The nanobody covered a surface of an Enterobacteriaceae fimbria/pilus outer membrane usher protein where tyrosine-rich strands meet loops bearing both acidic and basic side chains. All structures and outcomes here were predicted by computation, and binding was never measured.

Target: DFMSMSEYLDARYYGGRVGNNKEMYTITFNQQFRDIGLSLYLNYDHQTYWDRPANDRYNLTLSRYFDIGRFRNLSLSLTGYRNKYENTNDDGMYLSLSLPWGQGANLSYSATVNRYDSSQRVGYYDRLDEHSNYQLNVGSARNGANFSGYYSREGDVAQLSANASYQ

Starting nanobody: QVQLQESGGGLVQAGGSLRLSCAASGSTSGIIKVGWYRQAPGKEREQVAGITRDGKTNYADSVKGRFTISRDNDTVYLQMNSLKPEDTAVYYCAALSREDKYPWDLEDYWGQGTQVTVSS

Structure prediction before any mutation:
Amino acid sequence: DFMSMSEYLDARYYGGRVGNNKEMYTITFNQQFRDIGLSLYLNYDHQTYWDRPANDRYNLTLSRYFDIGRFRNLSLSLTGYRNKYENTNDDGMYLSLSLPWGQGANLSYSATVNRYDSSQRVGYYDRLDEHSNYQLNVGSARNGANFSGYYSREGDVAQLSANASYQ
Amino acid sequence: QVQLQESGGGLVQAGGSLRLSCAASGSTSGIIKVGWYRQAPGKEREQVAGITRDGKTNYADSVKGRFTISRDNDTVYLQMNSLKPEDTAVYYCAALSREDKYPWDLEDYWGQGTQVTVSS
């Protein structure tokens, strides 16, 4: 059995005039190629607004999990996308890599590119213990480098978190 | 993660001119379109002009020929000529942008608005 597929239809009404969103219609197609560990995902959104023209958003994602030597559950995703608004297309590619590390840590890399710009980001996440975790990110884009970090600790009566970023 | 700051509003006599500015900051590389909108008291907000990242422009019929939208890097301008009392409104800048994390998701960012008053 080399493939399985599913499809999904959804419609949302955002109700009221908070923000400018009105309705969103979604069509999703999923197909698995189990013999080679590959997933195909297609998505289309049609978003309408109260005070401006609608947009159409398309993406196609190919994903694969694999092992290399002693490294397990590596994942690779490649997405092509198109955002369409008033006869203007915003097309691009998005790459995501993830490497689980040790117990509860993950190293990640993502990159996006389109005709006008490119950016990339390396992140390191670590779950320090049952109640605390952190993430560090370093990225670059046309406007320069950026850094951010997040720490969270869940206590008996409250959760404590702190964030910092620089660009 | 986009911040927009409008400037250039004020009081002007009918027939006069004003130039509005919208400075974008933050994660501006994902902006697809910037638009100027206005809302007069008791009326619904309406789009006045817009400019895409490709430089394509559009205008409401009520301002065509009098208003000009333009862009210089992360700043978008609205030149308003031959102003009429009917142009009195709060003018807002809004950007449609890709999200930082998932570029196939789009998000709206709005400025706080700047008052334009045209006296007769």
């Amino acid at each position: 059995d080399f493939m399985s597929m599913s499809e999904y239809l959804d419609a949302r009404y955002y109700g009221g005039r908070v923000g400018n969103n009105k309705e969103m219609y979604t069509i999703t197609f999923n197909q698995q190629f189990r013999d080679i560990g590959l997933s195909l995902y297609l998505n289309y959104d049609h978003q309408t607004y109260w005070d401006r023209p609608a947009n159409d958003r398309y993406n196609l994602t190919l994903s694969r999990y694999f092992d290399i030597g002693r490294f397990r559950n590596l994942s690779l995703s490649l997405t092509g996308y198109r955002n369409k608004y008033e006869n203007t297309n915003d097309d691009g590619m998005y790459l995501s890599l993830s490497l689980p590390w040790g117990q509860g840590a993950n190293l990640s890399y993502s990159a996006t590119v389109n005709r006008y710009d490119s950016s990339q980001r390396v992140g390191y996440y670590d779950r320090l213990d049952e109640h605390s975790n952190y993430q560090l990110n370093v990225g670059s884009a046309r406007n320069g480098a950026n850094f951010s970090g997040y720490y969270s600790r869940e206590g008996d009566v409250a959760q404590l978190s702190a964030n910092a970023s620089y660009q | 993660q986009v911040q927009l700051q409008e400037s250039g509003g004020g009081l002007v006599q009918a027939g006069g001119s004003l130039r509005l500015s919208c400075a974008a900051s933050g994660s501006t590389s994902g902006i697809i379109k910037v638009g100027w909108y206005r809302q007069a008291p008791g009326k619904e907000r309406e789009q006045v002009a817009g400019i895409t990242r490709d430089g394509k422009t559009n205008y409401a019929d009520s301002v065509k020929g009098r208003f000009t939208i333009s862009r210089d890097n992360d700043t978008v301008y609205l030149q308003m000529n031959s102003l009429k009392p009917e142009d009195t409104a709060v003018y807002y800048c809004a950007a449609l942008s890709r999200e930082d994390k998932y570029p196939w998701d789009l998000e709206d960012y709005w400025g706080q608005g700047t008052q334009v008053t045209v006296s007769s």

Numbering is sequential along each chain, without an antibody scheme. Each mutant was built from and compared with the working design, the best nanobody up to that point, and its swaps were dropped unless noted otherwise.

## Mutant 1

Swapping N to I at position 58 (CDR2) and P to L at position 103 (CDR3) was expected to hurt badly. Binder N58 had only grazed target E86, whereas P103 had rested against target Y81 and Y94, its backbone hydrogen-bonded to target N83. No reliable pose emerged, perhaps because proline's rigid ring had shaped the loop.

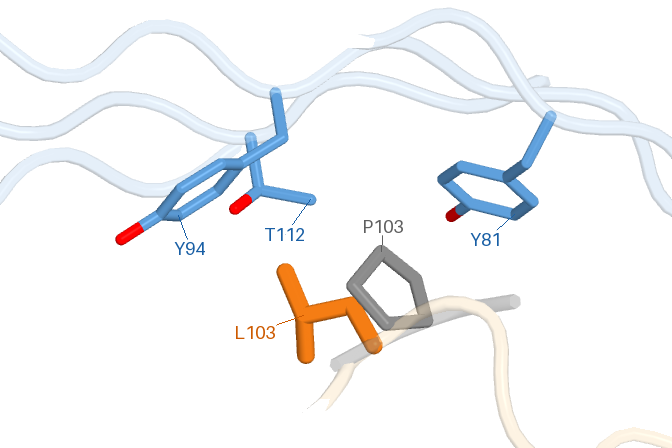
P (gray) to L (orange) at position 103, with target Y81, Y94 and T112 in blue. Here and below, any dashes link polar atoms that lie close in one sampled model; the text follows the consensus of the predictions, so the two can differ.

## Mutant 2

In CDR3, P to L at position 103 with D to T at position 105 was expected to hurt severely. Binder D105 had hardly reached target R57. The complex again became uncertain, making the shared loss of proline the likelier cause.

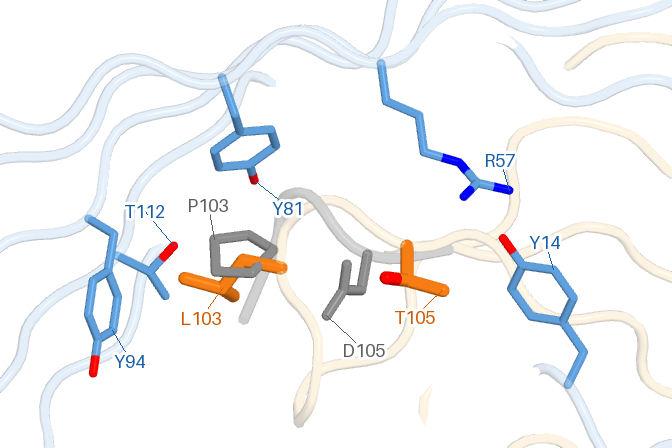
P to L at 103 and D to T at 105, near target R57, Y81 and Y94.

## Mutant 3

S to T at position 29 (CDR1) and R to G at position 98 (CDR3) were expected to make little difference. Binder T29 settled against target D117 and R142, where serine had only brushed D117, while glycine gave up a salt bridge to target D90. Gains and losses, here and elsewhere, may have cancelled.

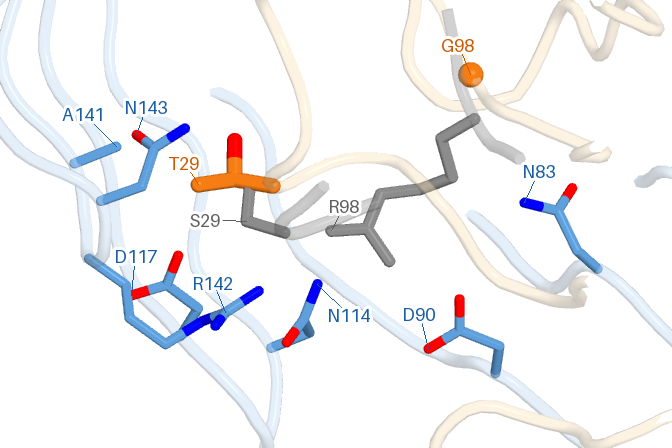
S to T at 29 and R to G at 98, with target D90, D117 and R142.

## Mutant 4

G to A at position 26 (CDR1) plus L to F at position 96 (CDR3) was expected to hurt greatly. Binder G26 had skimmed target Q167, and L96 had leaned on target Y85. The mutant could not be placed reliably; possibly a rigid ring fitted less well than leucine.

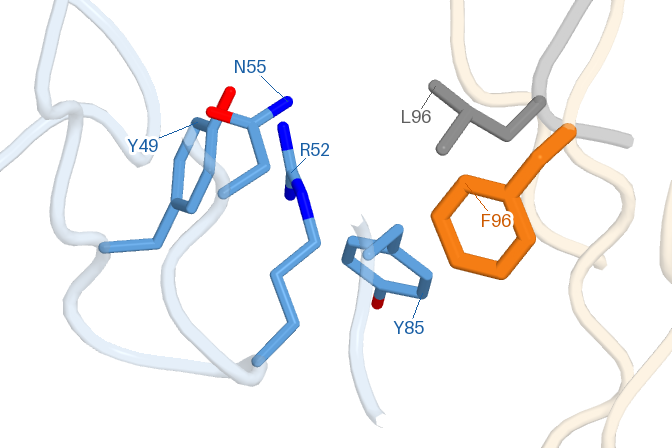
L to F at 96, among target Y49, R52, N55 and Y85.

## Mutant 5

Two CDR3 swaps, L to Y at position 96 and P to I at position 103, were expected to hurt heavily. The original residues had together covered target Y85, Y81 and Y94. No dependable pose remained, suggesting that these tyrosines needed a particular shape more than extra bulk.

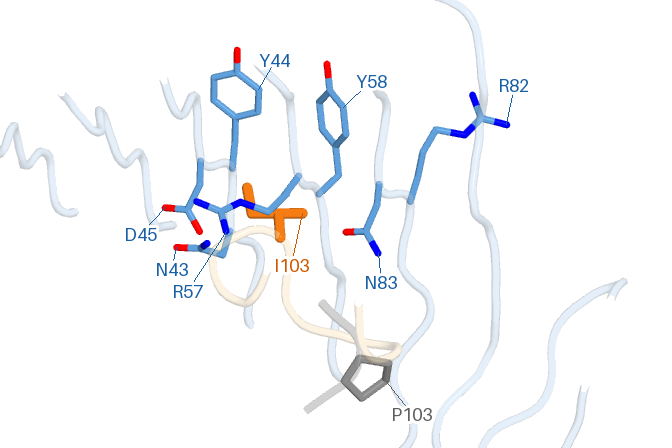
P to I at 103, overlaid on the earlier pose, with target R57, R82 and N83.

## Mutant 6

S to G at position 29 with D to F at position 105 was expected to hurt. The old residues had made only glancing contact with target D117 and R57, respectively, and the new pose was uncertain, so contacts did not explain the result.

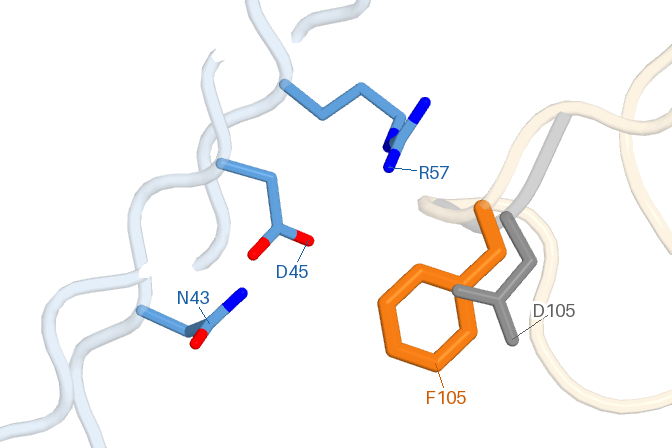
D to F at 105, beside target N43, D45 and R57.

## Mutant 7

Changing D to N at position 54 (CDR2) and L to Y at position 106 (CDR3) was expected to hurt. Binder D54 had hydrogen-bonded to target Y116, and L106 had nestled against target R57 and N83. Lost charge or crowding could have been responsible, but no trustworthy pose showed which.

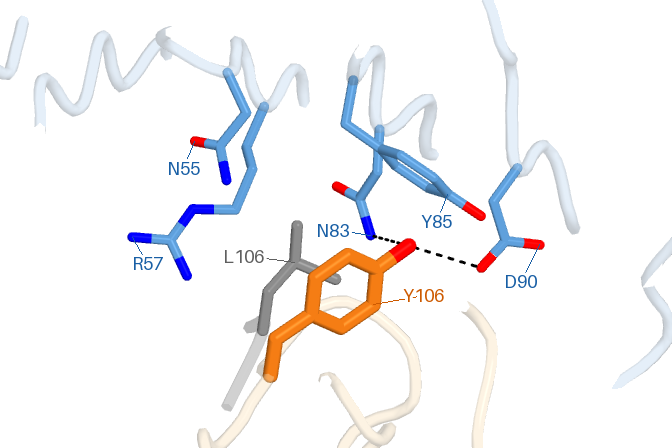
L to Y at 106, with target N55, R57 and N83.

## Mutant 8

R to I at position 53 (CDR2) and K to S at position 101 (CDR3) were expected to help. Isoleucine retained arginine's contact with target Y116, plausibly suiting the ring as a compact, uncharged partner. Binder S101 made a backbone hydrogen bond to target Y94, which lysine had scarcely reached, and framework Y37 gained contact with target D51. Both swaps entered the working design.

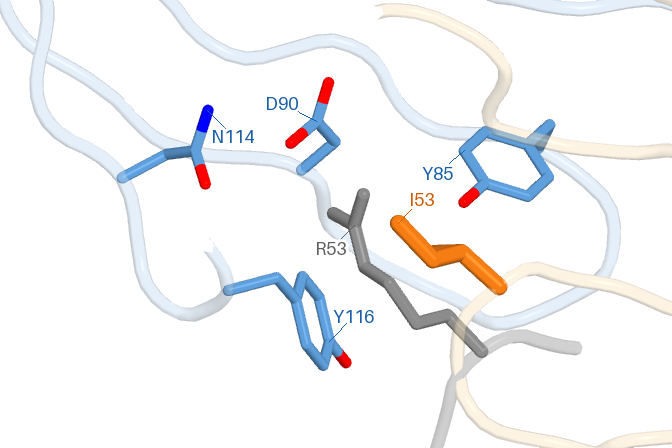
R to I at 53, near target Y85, N114 and Y116.

## Mutant 9

K to R at position 33 (CDR1), I to F at position 53 and P to A at position 103 were expected to hurt badly. Binder K33 had touched target Y85 and formed a salt bridge with target E86, while I53 had met target Y116. The pose became unreliable, perhaps through added bulk or, again, the missing proline.

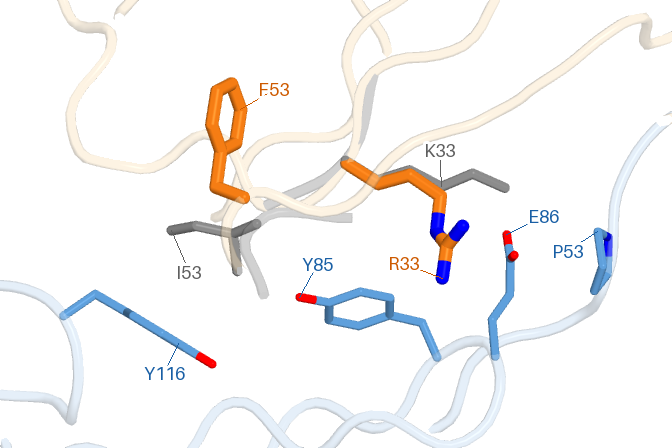
K to R at 33 and I to F at 53, overlaid on the earlier pose, with target Y85, E86 and Y116.

## Mutant 10

Together, K to D at position 33, N to D at position 58 and D to E at position 108 (CDR3) were expected to help. Binder position 33 traded its salt bridge with target E86 for one with target R52, staying against target Y85. The longer E108 kept its own bridge to R52 while reaching target Y49 and hydrogen-bonding to target N20.

Binder Y37 and T52 also gained hydrogen bonds, to target R52 and T88 respectively. These gains probably outweighed the repulsion of binder D58 lying near target E86. All three swaps were kept.

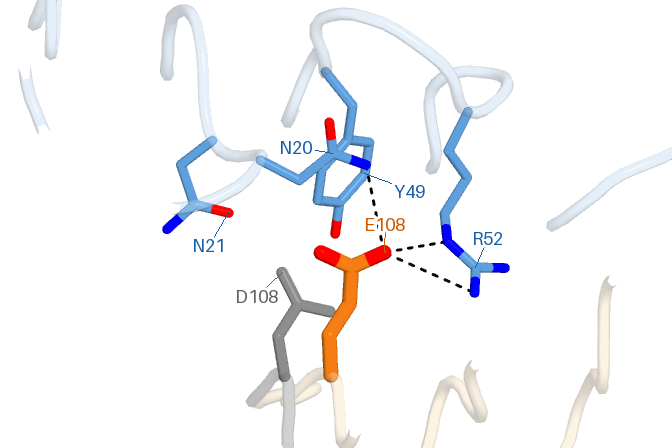
D to E at 108, with target N20, Y49 and R52.

## Mutant 11

L to R at position 106 and E to R at position 108 were expected to hurt severely. Leucine had lain against target N55, R57 and N83, and glutamate had paired with target R52. Placing positive charges beside these arginines probably caused repulsion, though no reliable pose was available to confirm it.

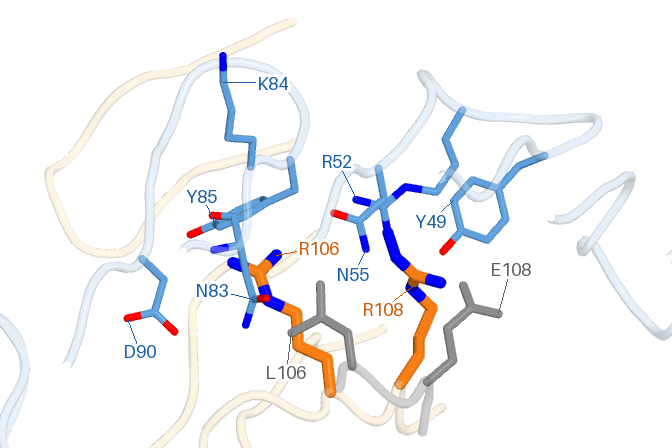
L to R at 106 and E to R at 108, near target R52, N55 and N83.

## Mutant 12

Combining D to I at position 33, I to W at position 53 and D to T at position 54 was expected to hurt greatly. This removed the acids bridging to target R52 and R115 and enlarged the side chain facing target Y116. Any of these changes might explain why the pose became uncertain.

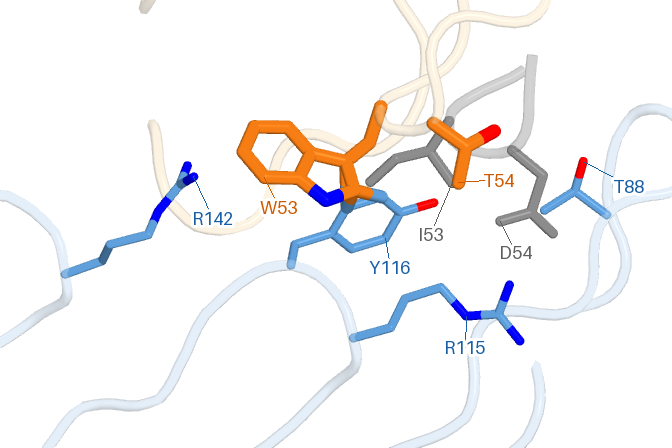
D to T at 54 and I to W at 53, with target T88, R115 and Y116.

## Mutant 13

I to M at position 32 (CDR1), with A to Q at position 94 and D to T at position 100 (both CDR3), was expected to hurt heavily. Binder I32 had contacted target D90, A94 had grazed target R52, and D100 had lacked a consistent partner. Glutamine may have crowded R52, but the pose was too doubtful to tell.

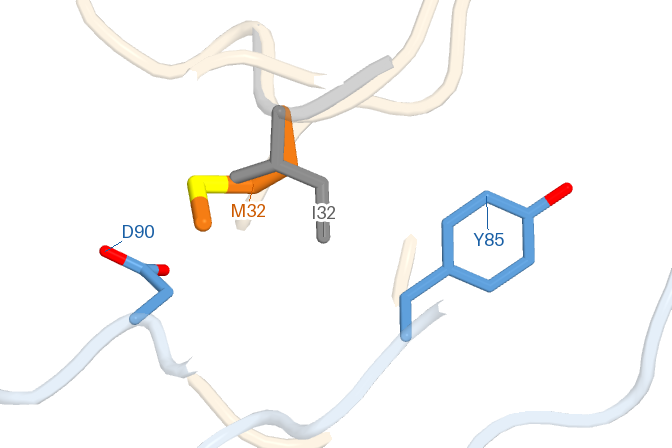
I to M at 32, overlaid on the earlier pose, beside target Y85 and D90.

## Mutant 14

T to K at position 52 (CDR2) and S to G at position 101 were expected to help. Threonine had hydrogen-bonded to target T88; lysine stretched along target T88, Y85 and E86, giving E86 a salt bridge again. It may also have offset the charge of binder D58.

Glycine lost the backbone bond to target Y94. Binder D54 exchanged its bonds to target R115 and Y116 for one to T88, and binder D105 gained a salt bridge to target R57. Both swaps were carried forward.

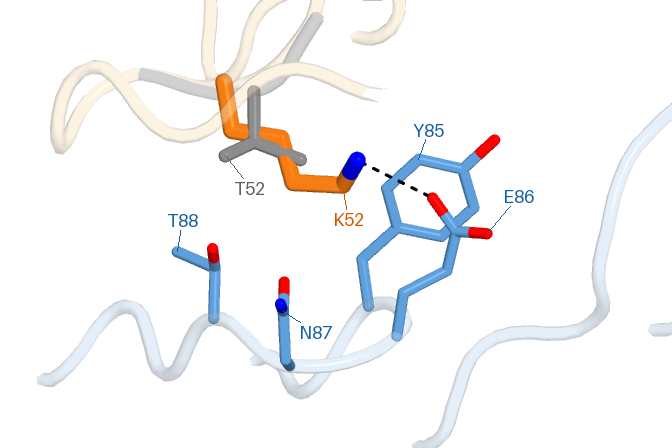
T to K at 52, with target Y85, E86 and T88.

## Mutant 15

D to F at position 54 plus L to S at position 106 was expected to hurt badly. Phenylalanine could not replace aspartate's hydrogen bond to target T88, and serine was probably too small to cover target N55, R57 and N83. No convincing pose resulted.

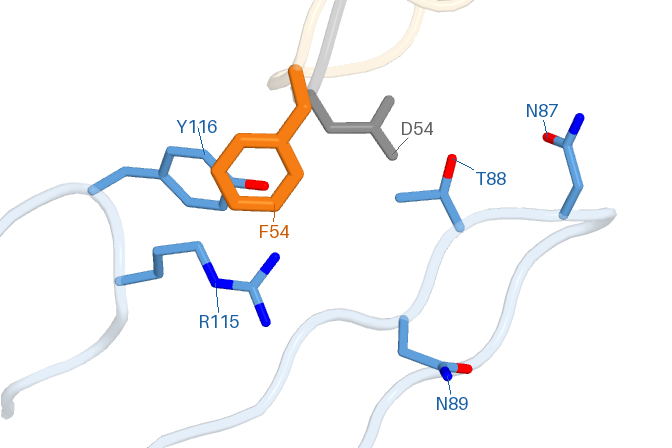
D to F at 54, overlaid on the earlier pose, near target T88, R115 and Y116.

## Mutant 16

D to N at position 54, L to F at position 96 and E to L at position 108 were expected to hurt severely. Binder F96 reached beyond target Y85 to Y49, R52 and N55. However, binder N54 lost the bond to target T88, and L108 retained only target Y49, forfeiting N20 and R52. Extra packing apparently could not replace the polar contacts.

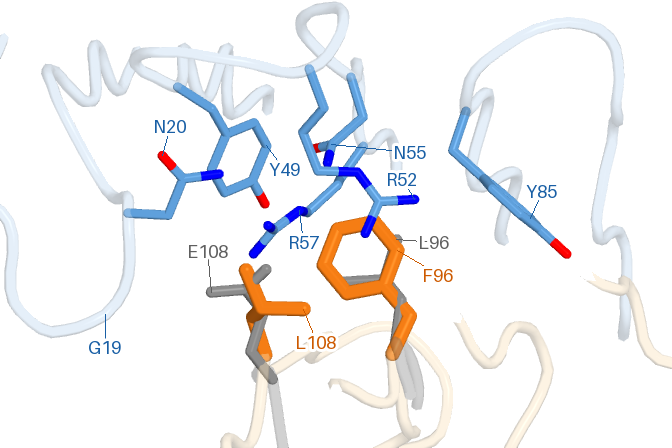
E to L at 108 and L to F at 96, among target N20, Y49, R52 and Y85.

## What the target favored

Mutant 14 was the best design, and its accumulated swaps were expected to help greatly over the start, with a confidently modelled interface.

Final nanobody: QVQLQESGGGLVQAGGSLRLSCAASGSTSGIIDVGWYRQAPGKEREQVAGIKIDGKTDYADSVKGRFTISRDNDTVYLQMNSLKPEDTAVYYCAALSREDGYPWDLEEYWGQGTQVTVSS

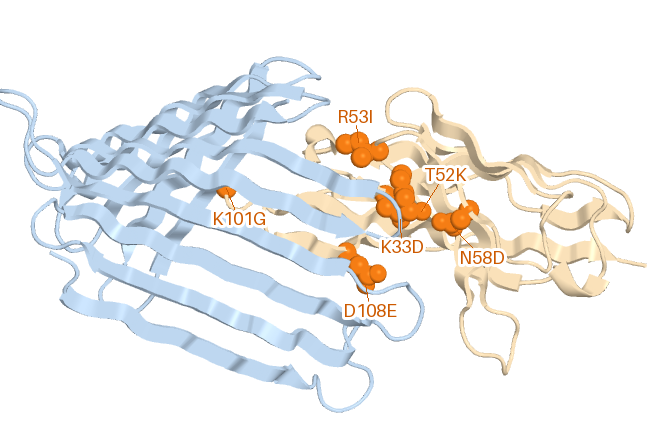
The final complex, with the target pale blue, the binder pale orange and side chains differing from the start as orange spheres.

The predictions favored a nonpolar CDR3 patch on the strands: binder P103 and W104 against target Y81 and Y94, L96 against target Y85, and L106 against target N55, R57 and N83. Around it they favored matched charges, with binder D33 and E108 joining Y37 at target R52, and binder K52, R98 and D105 pairing with target E86, D90 and R57. In CDR2, isoleucine at 53 suited target Y116, and aspartate at 54 suited target T88.

They disfavored replacing binder P103, D54 or L106, placing aromatic rings at 53 or 96, and putting arginines opposite target R52 and R57. W104 was never varied and no swap was tried alone, so each preference for a single position remains an inference.